The binder covers a surface of the target, a 4-oxalocrotonate tautomerase-like domain-containing protein, where the edge of a β-strand runs beside a helix, with a further hydrophobic patch nearby. The binder is an 89-residue miniprotein. Every structure and binding outcome described here is a computational prediction rather than a measurement.

Target sequence: MPFANFKVPEKTLTPKQKELIVTRTTELYVELYGERARANTMVLVEEVTDGGWGIGGDVLTLAMLGEATPTEDA

Starting binder sequence: SELEARVRQLAFLTLEVSGGPDAPRIAAHLLVAVSRKLARDGLEDDPRLLRRVERKFDLLDRAMKRALRRDPGLNVNVEFRRLFQRIFS

Here is the predicted structure of the unmutated complex.
């Protein structure tokens, strides 16, 4: 059974964007494996709570995602 | 800007797919295809920017495919973020 589990930081996607991930992923599996895959494809979009995302030993936070966009004043 | 912030978020898109010989290729393709769609949201009003963004996604797609051919055991999610950040820098 095809299974795809996307992980994203919390509060970064709208419900419509989550639906897009689900439908686009399912269509890819249908293109690869045929129409039977549609009913048999499971897709999750899991949100990772703030503070739970590490890369190279560093924690990525929502504040860093917002603060990494420089304001012209700061 | 808002596009720069969105781009940084999309580099963090992480994917686990069910096993099988095609799992790495499927994961790489999905990461690129999904991030491309999410990045294009709202760019329809700026066709010059849209074309530049689409060209960068074409580069990312080709780079991911090359990386997998050179090292089929690579960590797809790590490589996706590295290439995404470099191409969209």

Each variant is made from, and compared with, the best design so far, called the parent. Substitutions are always in the binder.

## Variant 1

Binder Leu15 lies against target Ala4, Asn5 and Phe6, while Glu16 pairs its backbone with target Asn5 and forms a salt bridge with Lys7. How does changing leucine 15 to histidine and glutamate 16 to histidine affect affinity?

Result: Predicted affinity falls far short of the parent's. No reliable binding pose emerges. Histidine's polar ring may fit poorly where leucine lay, but the two substitutions cannot be separated.

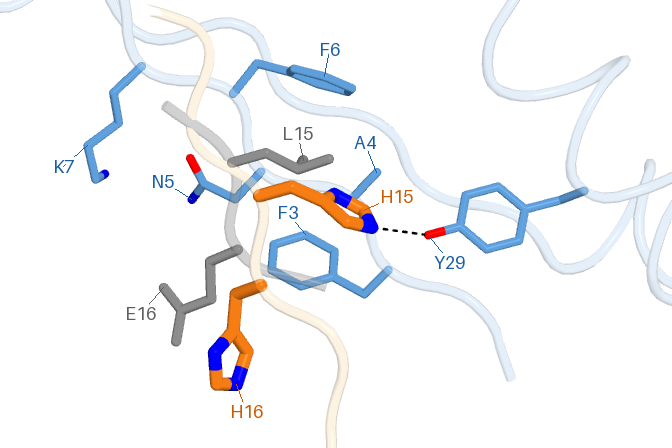
Leucine 15 to histidine and glutamate 16 to histidine, with old side chains gray, new ones orange and target residues, including Phe6 and Lys7, blue. Each close-up shows one of several predicted models, with close polar atoms joined by dashes; the text follows the consensus of the predictions, so the two can differ.

## Variant 2

Binder Gln9 touches target Thr12, and Leu13 touches target Phe6. Would you expect glutamine 9 to leucine and leucine 13 to isoleucine to loosen the binder's hold?

Result: No, the modelled hold is about the same, and the parent stays. Leu9 meets target Leu65 and Ile13 meets target Val8, perhaps offsetting the lost contacts, which include the salt bridge to target Lys7.

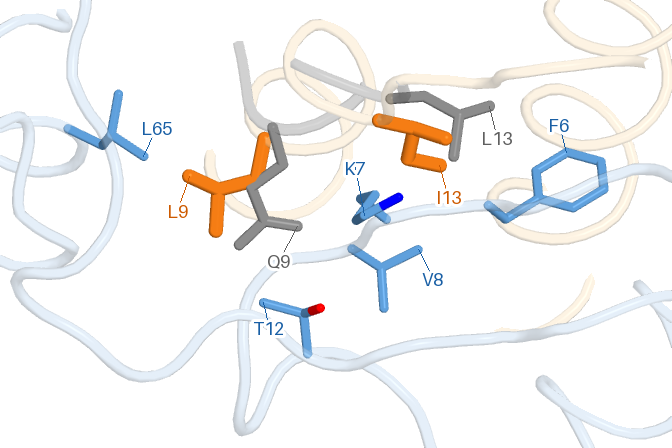
Glutamine 9 to leucine and leucine 13 to isoleucine, near target Phe6, Val8, Thr12 and Leu65.

## Variant 3

Binder Phe12 rests on target Trp53, Ile55 and Leu60, and Val34 on target Phe6 and Ile21. What is the verdict on phenylalanine 12 to tyrosine with valine 34 to lysine?

Result: Very unfavourable; predicted binding drops sharply. The binder cannot be placed with confidence. Both substitutions bring polar groups to hydrophobic sites, where burying them is probably costly.

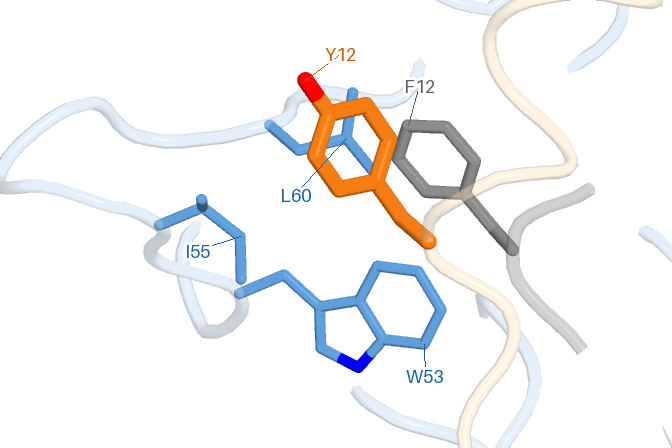
Phenylalanine 12 to tyrosine, beside target Trp53, Ile55 and Leu60.

## Variant 4

Binder Gln9 touches target Thr12, Thr14 pairs with the target's Lys7 backbone and touches Trp53, and Arg81 meets target Ile55. How does a variant with glutamine 9 to alanine, threonine 14 to arginine and arginine 81 to phenylalanine compare?

Result: It is predicted to fall short of the parent. Ala9 grazes target Leu65, Arg14 keeps threonine's contacts and Phe81 adds target Leu60, but binder Phe12 leaves target Ile55. Losing threonine, which favours strands, may contribute.

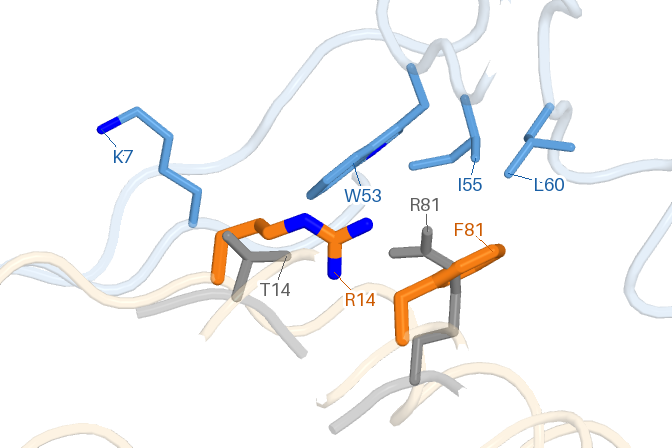
Threonine 14 to arginine and arginine 81 to phenylalanine, with target Lys7, Trp53, Ile55 and Leu60.

## Variant 5

Binder Gln9, Glu16 and Val17 contact target Thr12, Lys7 and Ala4, respectively. Would glutamine 9 to lysine, glutamate 16 to aspartate and valine 17 to isoleucine weaken the grip?

Result: No, the computed grip hardly changes, and the parent is kept. Lys9 reaches target Leu65, and Ile17 stays on target Ala4. The shorter Asp16 retains backbone pairing with target Asn5 but loses the Lys7 salt bridge, suggesting that this bridge is dispensable.

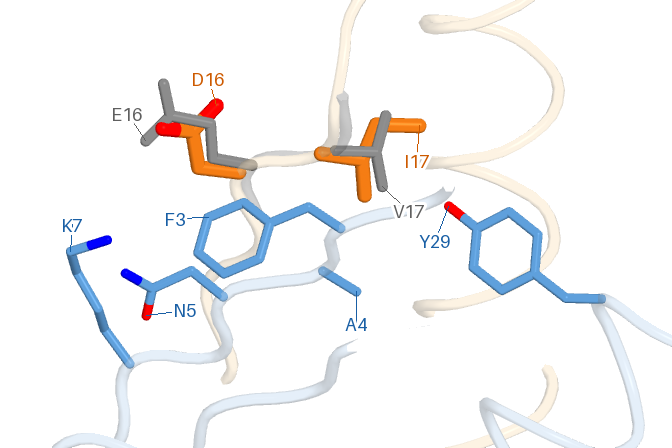
Glutamate 16 to aspartate and valine 17 to isoleucine, along target Ala4, Asn5 and Lys7.

## Variant 6

On the binder's second helix, Asp22 grazes target Tyr33, and Leu38 nestles among target Gln17, Leu20 and Ile21. How would you judge aspartate 22 to glutamate with leucine 38 to glutamate?

Result: Strongly unfavourable; modelled binding is far weaker. No dependable pose is found. The likelier cause is a charge placed in leucine's largely hydrophobic niche.

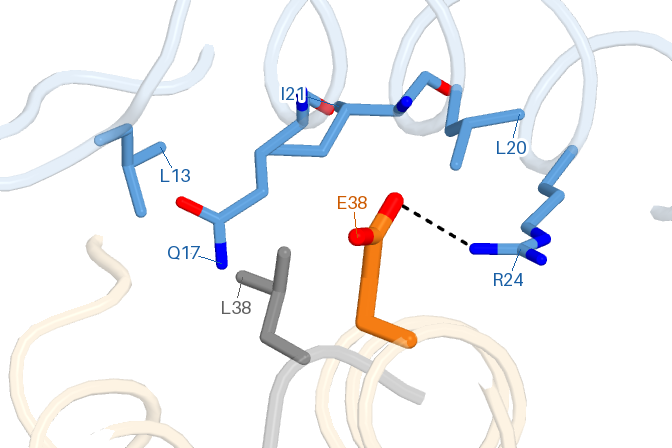
Leucine 38 to glutamate, among target Gln17, Leu20 and Ile21.

## Variant 7

Binder Leu13 touches target Phe6, and Thr14 contacts target Lys7 and Trp53. Where do leucine 13 to valine and threonine 14 to serine leave affinity?

Result: Predicted affinity is below the parent's. Val13 shifts to target Val8 and Ser14 keeps threonine's partners, but binder Gln9 loses target Thr12 and Phe12 loses target Ile55. The smaller side chains may support this stretch less well.

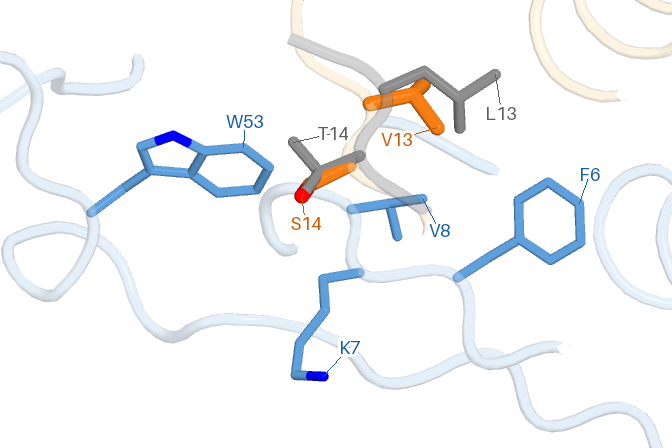
Leucine 13 to valine and threonine 14 to serine, near target Phe6, Lys7, Val8 and Trp53.

## Variant 8

Binder Val34 sits on target Phe6 and Ile21, while Lys37 touches target Leu20 near the similarly charged Arg24. Should valine 34 to tyrosine and lysine 37 to isoleucine loosen the hold?

Result: Yes, the predicted hold loosens. The pose is too uncertain to assign contacts. Tyrosine may be too large for valine's site, outweighing any relief from charge repulsion.

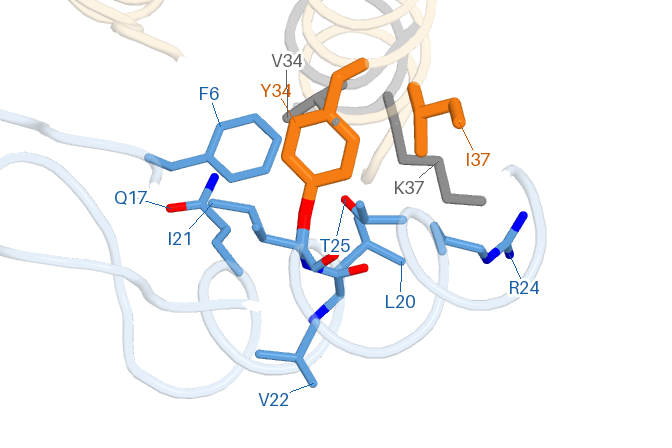
Valine 34 to tyrosine and lysine 37 to isoleucine, facing target Phe6, Leu20, Ile21 and Arg24.

## Variant 9

Binder Leu15 and Glu16 run along the target strand from Ala4 to Lys7. What verdict would you give leucine 15 to tyrosine with glutamate 16 to aspartate?

Result: Very unfavourable; computed binding falls steeply, with no trustworthy pose. Since Asp16 is tolerated in variant 5, suspicion falls on Tyr15, whose bulky ring may disrupt strand pairing.

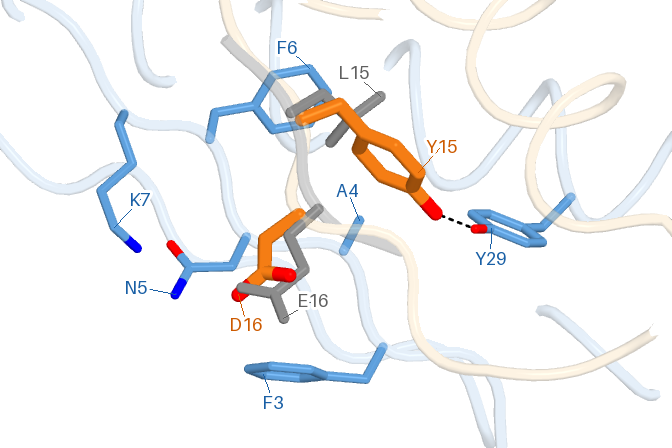
Leucine 15 to tyrosine and glutamate 16 to aspartate, beside target Ala4, Asn5, Phe6 and Lys7.

## Variant 10

On the binder's second helix, Asp41 only brushes target Gln17, and Gly42 has no lasting target contact. How does the variant with aspartate 41 to glutamine and glycine 42 to isoleucine compare?

Result: It is predicted to outperform the parent by a wide margin and becomes the new parent. Gln41 hydrogen-bonds to target Gln17 and lies against Leu20, while Ile42 lightly touches Gln17. Binder Val34 gains contact with target Arg24, and binder Lys37 no longer holds its charge near that arginine. The new contacts may help, as may replacing a flexible glycine within a helix.

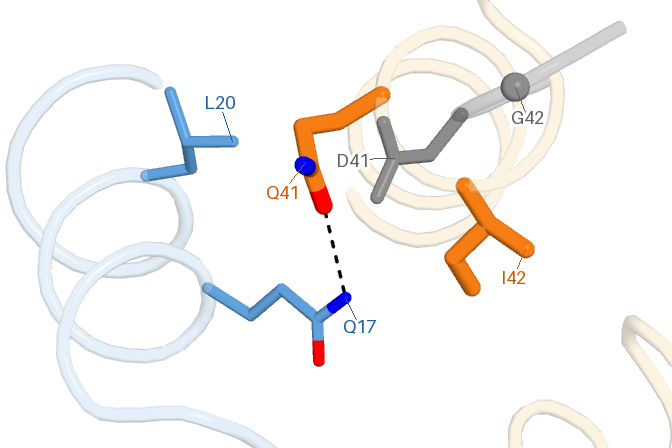
Aspartate 41 to glutamine and glycine 42 to isoleucine, by target Gln17 and Leu20.

## Variant 11

Binder Ile26 rests on target Tyr29 and Leu32, and Leu38 on target Gln17, Leu20 and Ile21. Would isoleucine 26 to tryptophan and leucine 38 to serine weaken the hold?

Result: Yes, the modelled hold is far weaker, and the binder's placement is uncertain. Tryptophan may crowd its site, while the small, polar serine probably leaves a hydrophobic niche unfilled.

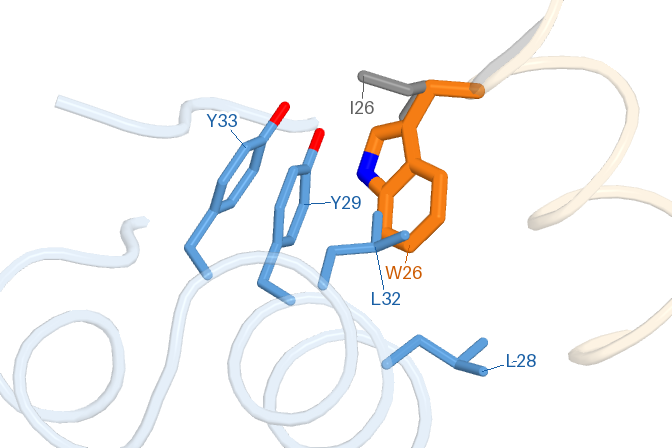
Isoleucine 26 to tryptophan, laid onto the parent's pose, near target Tyr29, Leu32 and Tyr33.

## Variant 12

Binder Glu4 skims target Thr69, and Leu30 lies against target Thr25, Leu28 and Tyr29. What is your verdict on glutamate 4 to histidine with leucine 30 to glutamine?

Result: Strongly unfavourable; predicted binding is much lower. His4 makes no persistent contact. Gln30 hydrogen-bonds to target Thr25 and keeps Leu28 but loses Tyr29. The hydrogen bond probably fails to repay the cost of burying a polar amide.

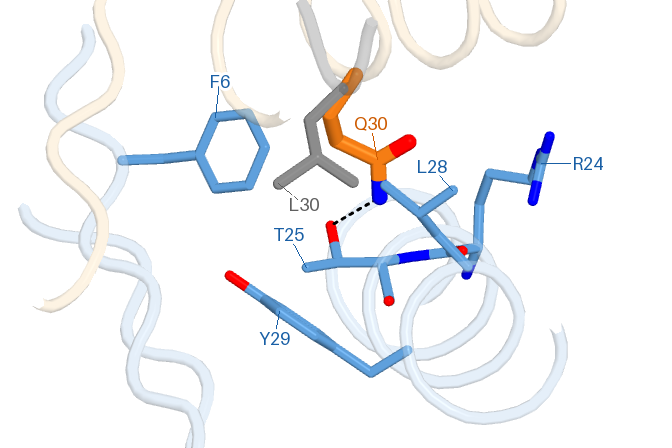
Leucine 30 to glutamine, against target Thr25, Leu28 and Tyr29.

## Variant 13

Binder Glu4 brushes target Thr69, and Ala33 touches target Leu28. How does affinity compare after changing glutamate 4 to leucine and alanine 33 to glutamine?

Result: Computed affinity trails the parent's. Leu4 only grazes target Glu72, and Gln33 finds no stable partner. Target Arg24 loses its contact with binder Val34 and again lies near binder Lys37. A small residue at 33 may let the helices sit together better.

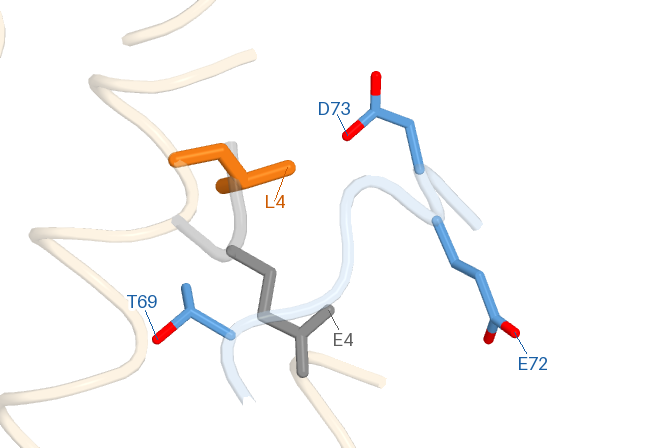
Glutamate 4 to leucine, near target Thr69, Glu72 and Asp73.

## Variant 14

Binder Leu15 contacts target Ala4, Asn5 and Phe6, and His29 contacts target Leu28. Would you expect leucine 15 to valine and histidine 29 to arginine to loosen the grip?

Result: No, the predicted grip tightens, and both substitutions are carried forward. Val15 keeps target Phe6, Arg29 keeps target Leu28, and binder Thr14 gains a hydrogen bond to the target's Lys7 backbone. Valine's preference for strands may improve the pairing, though Arg29 could also contribute.

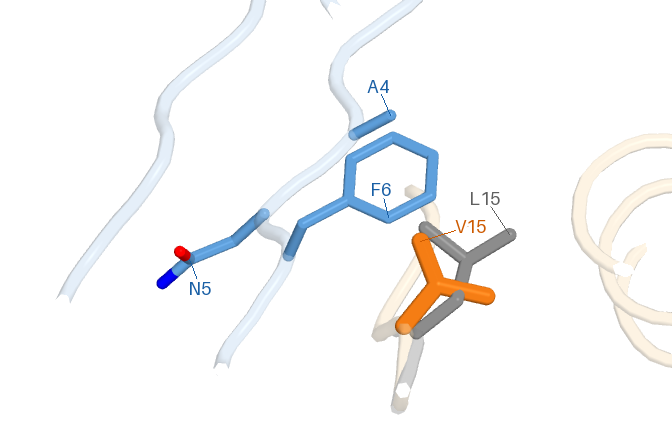
Leucine 15 to valine, alongside target Ala4, Asn5 and Phe6.

## Variant 15

In this parent, Glu4 has no regular target contact, and Arg8 just reaches target Met64, Leu65 and Ala68. How would you rate glutamate 4 to tryptophan with arginine 8 to valine?

Result: Neutral; modelled binding is essentially flat, so the parent stays. Trp4 rests on target Thr69 and Val8 on target Ala68. These contacts lie near the end of the target chain, which may be too mobile to reward them.

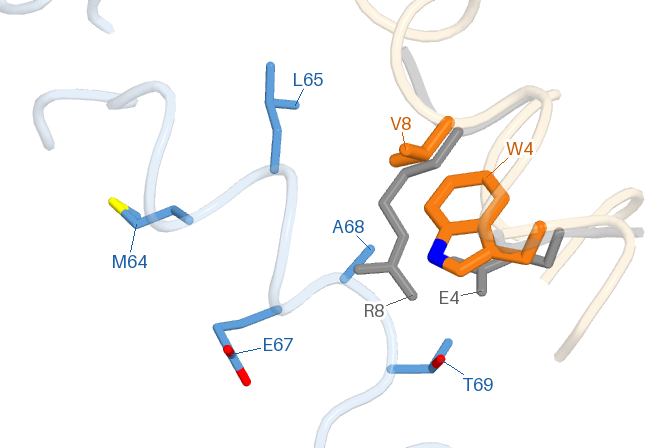
Glutamate 4 to tryptophan and arginine 8 to valine, with target Leu65, Ala68 and Thr69.

## Variant 16

Binder Phe12 sits among target Pro9, Trp53, Leu60 and Leu65, Glu16 pairs with target Asn5, and Leu38 meets target Gln17, Leu20 and Ile21. How does a variant with phenylalanine 12 to alanine, glutamate 16 to serine and leucine 38 to phenylalanine compare?

Result: It is predicted to fall far behind the parent. Ala12 loses target Trp53 and Leu60, while Ser16 preserves the backbone pairing. Phe38 adds target Leu13, but binder Gln41 loses its hydrogen bond to target Gln17. Removing the ring at 12 is a plausible cause, as is crowding at 38.

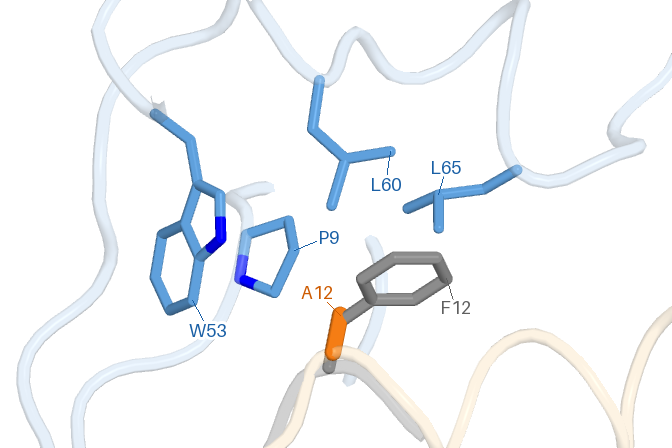
Phenylalanine 12 to alanine, amid target Pro9, Trp53, Leu60 and Leu65.

## Variant 17

Binder Leu13 grazes target Lys7, Val8 and Ile21, Lys37 lies against target Leu20 and Arg24, and Gln41 hydrogen-bonds to target Gln17 and touches Leu20. Would leucine 13 to isoleucine, lysine 37 to aspartate and glutamine 41 to aspartate loosen the hold?

Result: No, the computed hold tightens, and all three are kept. Ile13 settles on target Phe6 and Val8. Asp37 forms a salt bridge with target Arg24, and Asp41 forms one with target Lys16 while retaining Gln17 and Leu20. Matching the target helix's positive charges probably helps. Position 41 is back to its starting residue, which hints that Ile42 matters in variant 10.

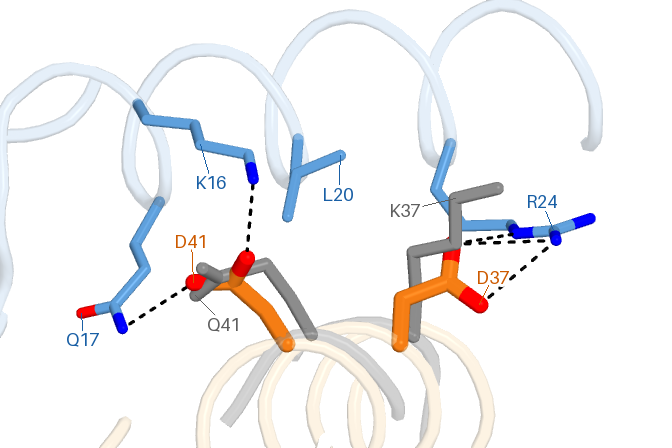
Lysine 37 to aspartate and glutamine 41 to aspartate, opposite target Lys16, Gln17, Leu20 and Arg24.

## Which design is best overall?

Variant 17 ranks highest and is predicted to bind far better than the start. It carries leucine 13 to isoleucine, leucine 15 to valine, histidine 29 to arginine, lysine 37 to aspartate and glycine 42 to isoleucine. Its interface is modelled with confidence and includes a salt bridge from binder Arg29 to target Glu31.

Final binder sequence: SELEARVRQLAFITVEVSGGPDAPRIAARLLVAVSRDLARDILEDDPRLLRRVERKFDLLDRAMKRALRRDPGLNVNVEFRRLFQRIFS

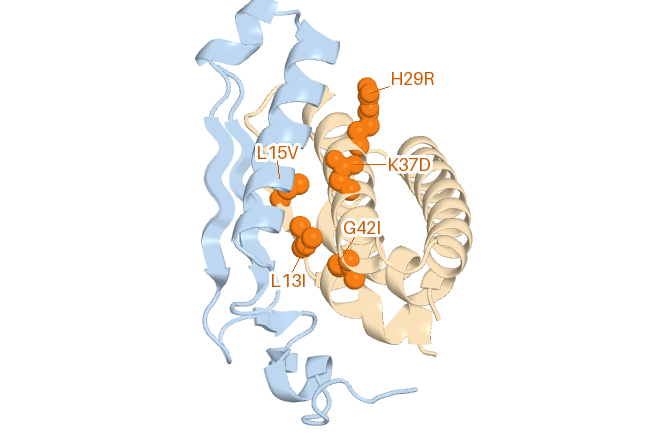
The whole final complex, with the target pale blue, the binder pale orange and side chains that differ from the start as orange spheres.

## What does this target want from a binder?

The predictions favour a binder whose residues 14 to 18 pair with the target backbone at Lys7, Asn5 and Phe3. Compact, β-branched residues suit positions 13 to 15, while a salt bridge from 16 appears optional. Just before this strand, binder Phe12 covers the hydrophobic patch around target Trp53 and Leu60.

Against the target helix, they favour aliphatic side chains at binder positions 26, 30, 34 and 38, with alanine at 33 and isoleucine rather than glycine at 42. Complementary charges border this core: binder Arg29, Asp37 and Asp41 face target Glu31, Arg24 and Lys16, respectively. Extra hydrophobic contacts from binder positions 4 and 8 bring no clear predicted gain.

Because the substitutions come in groups, these single-position preferences are inferences. On that basis, the predictions favour avoiding rings at 15, loss of phenylalanine at 12, and polar, charged or bulky aromatic replacements in the aliphatic core of the binder's helical face.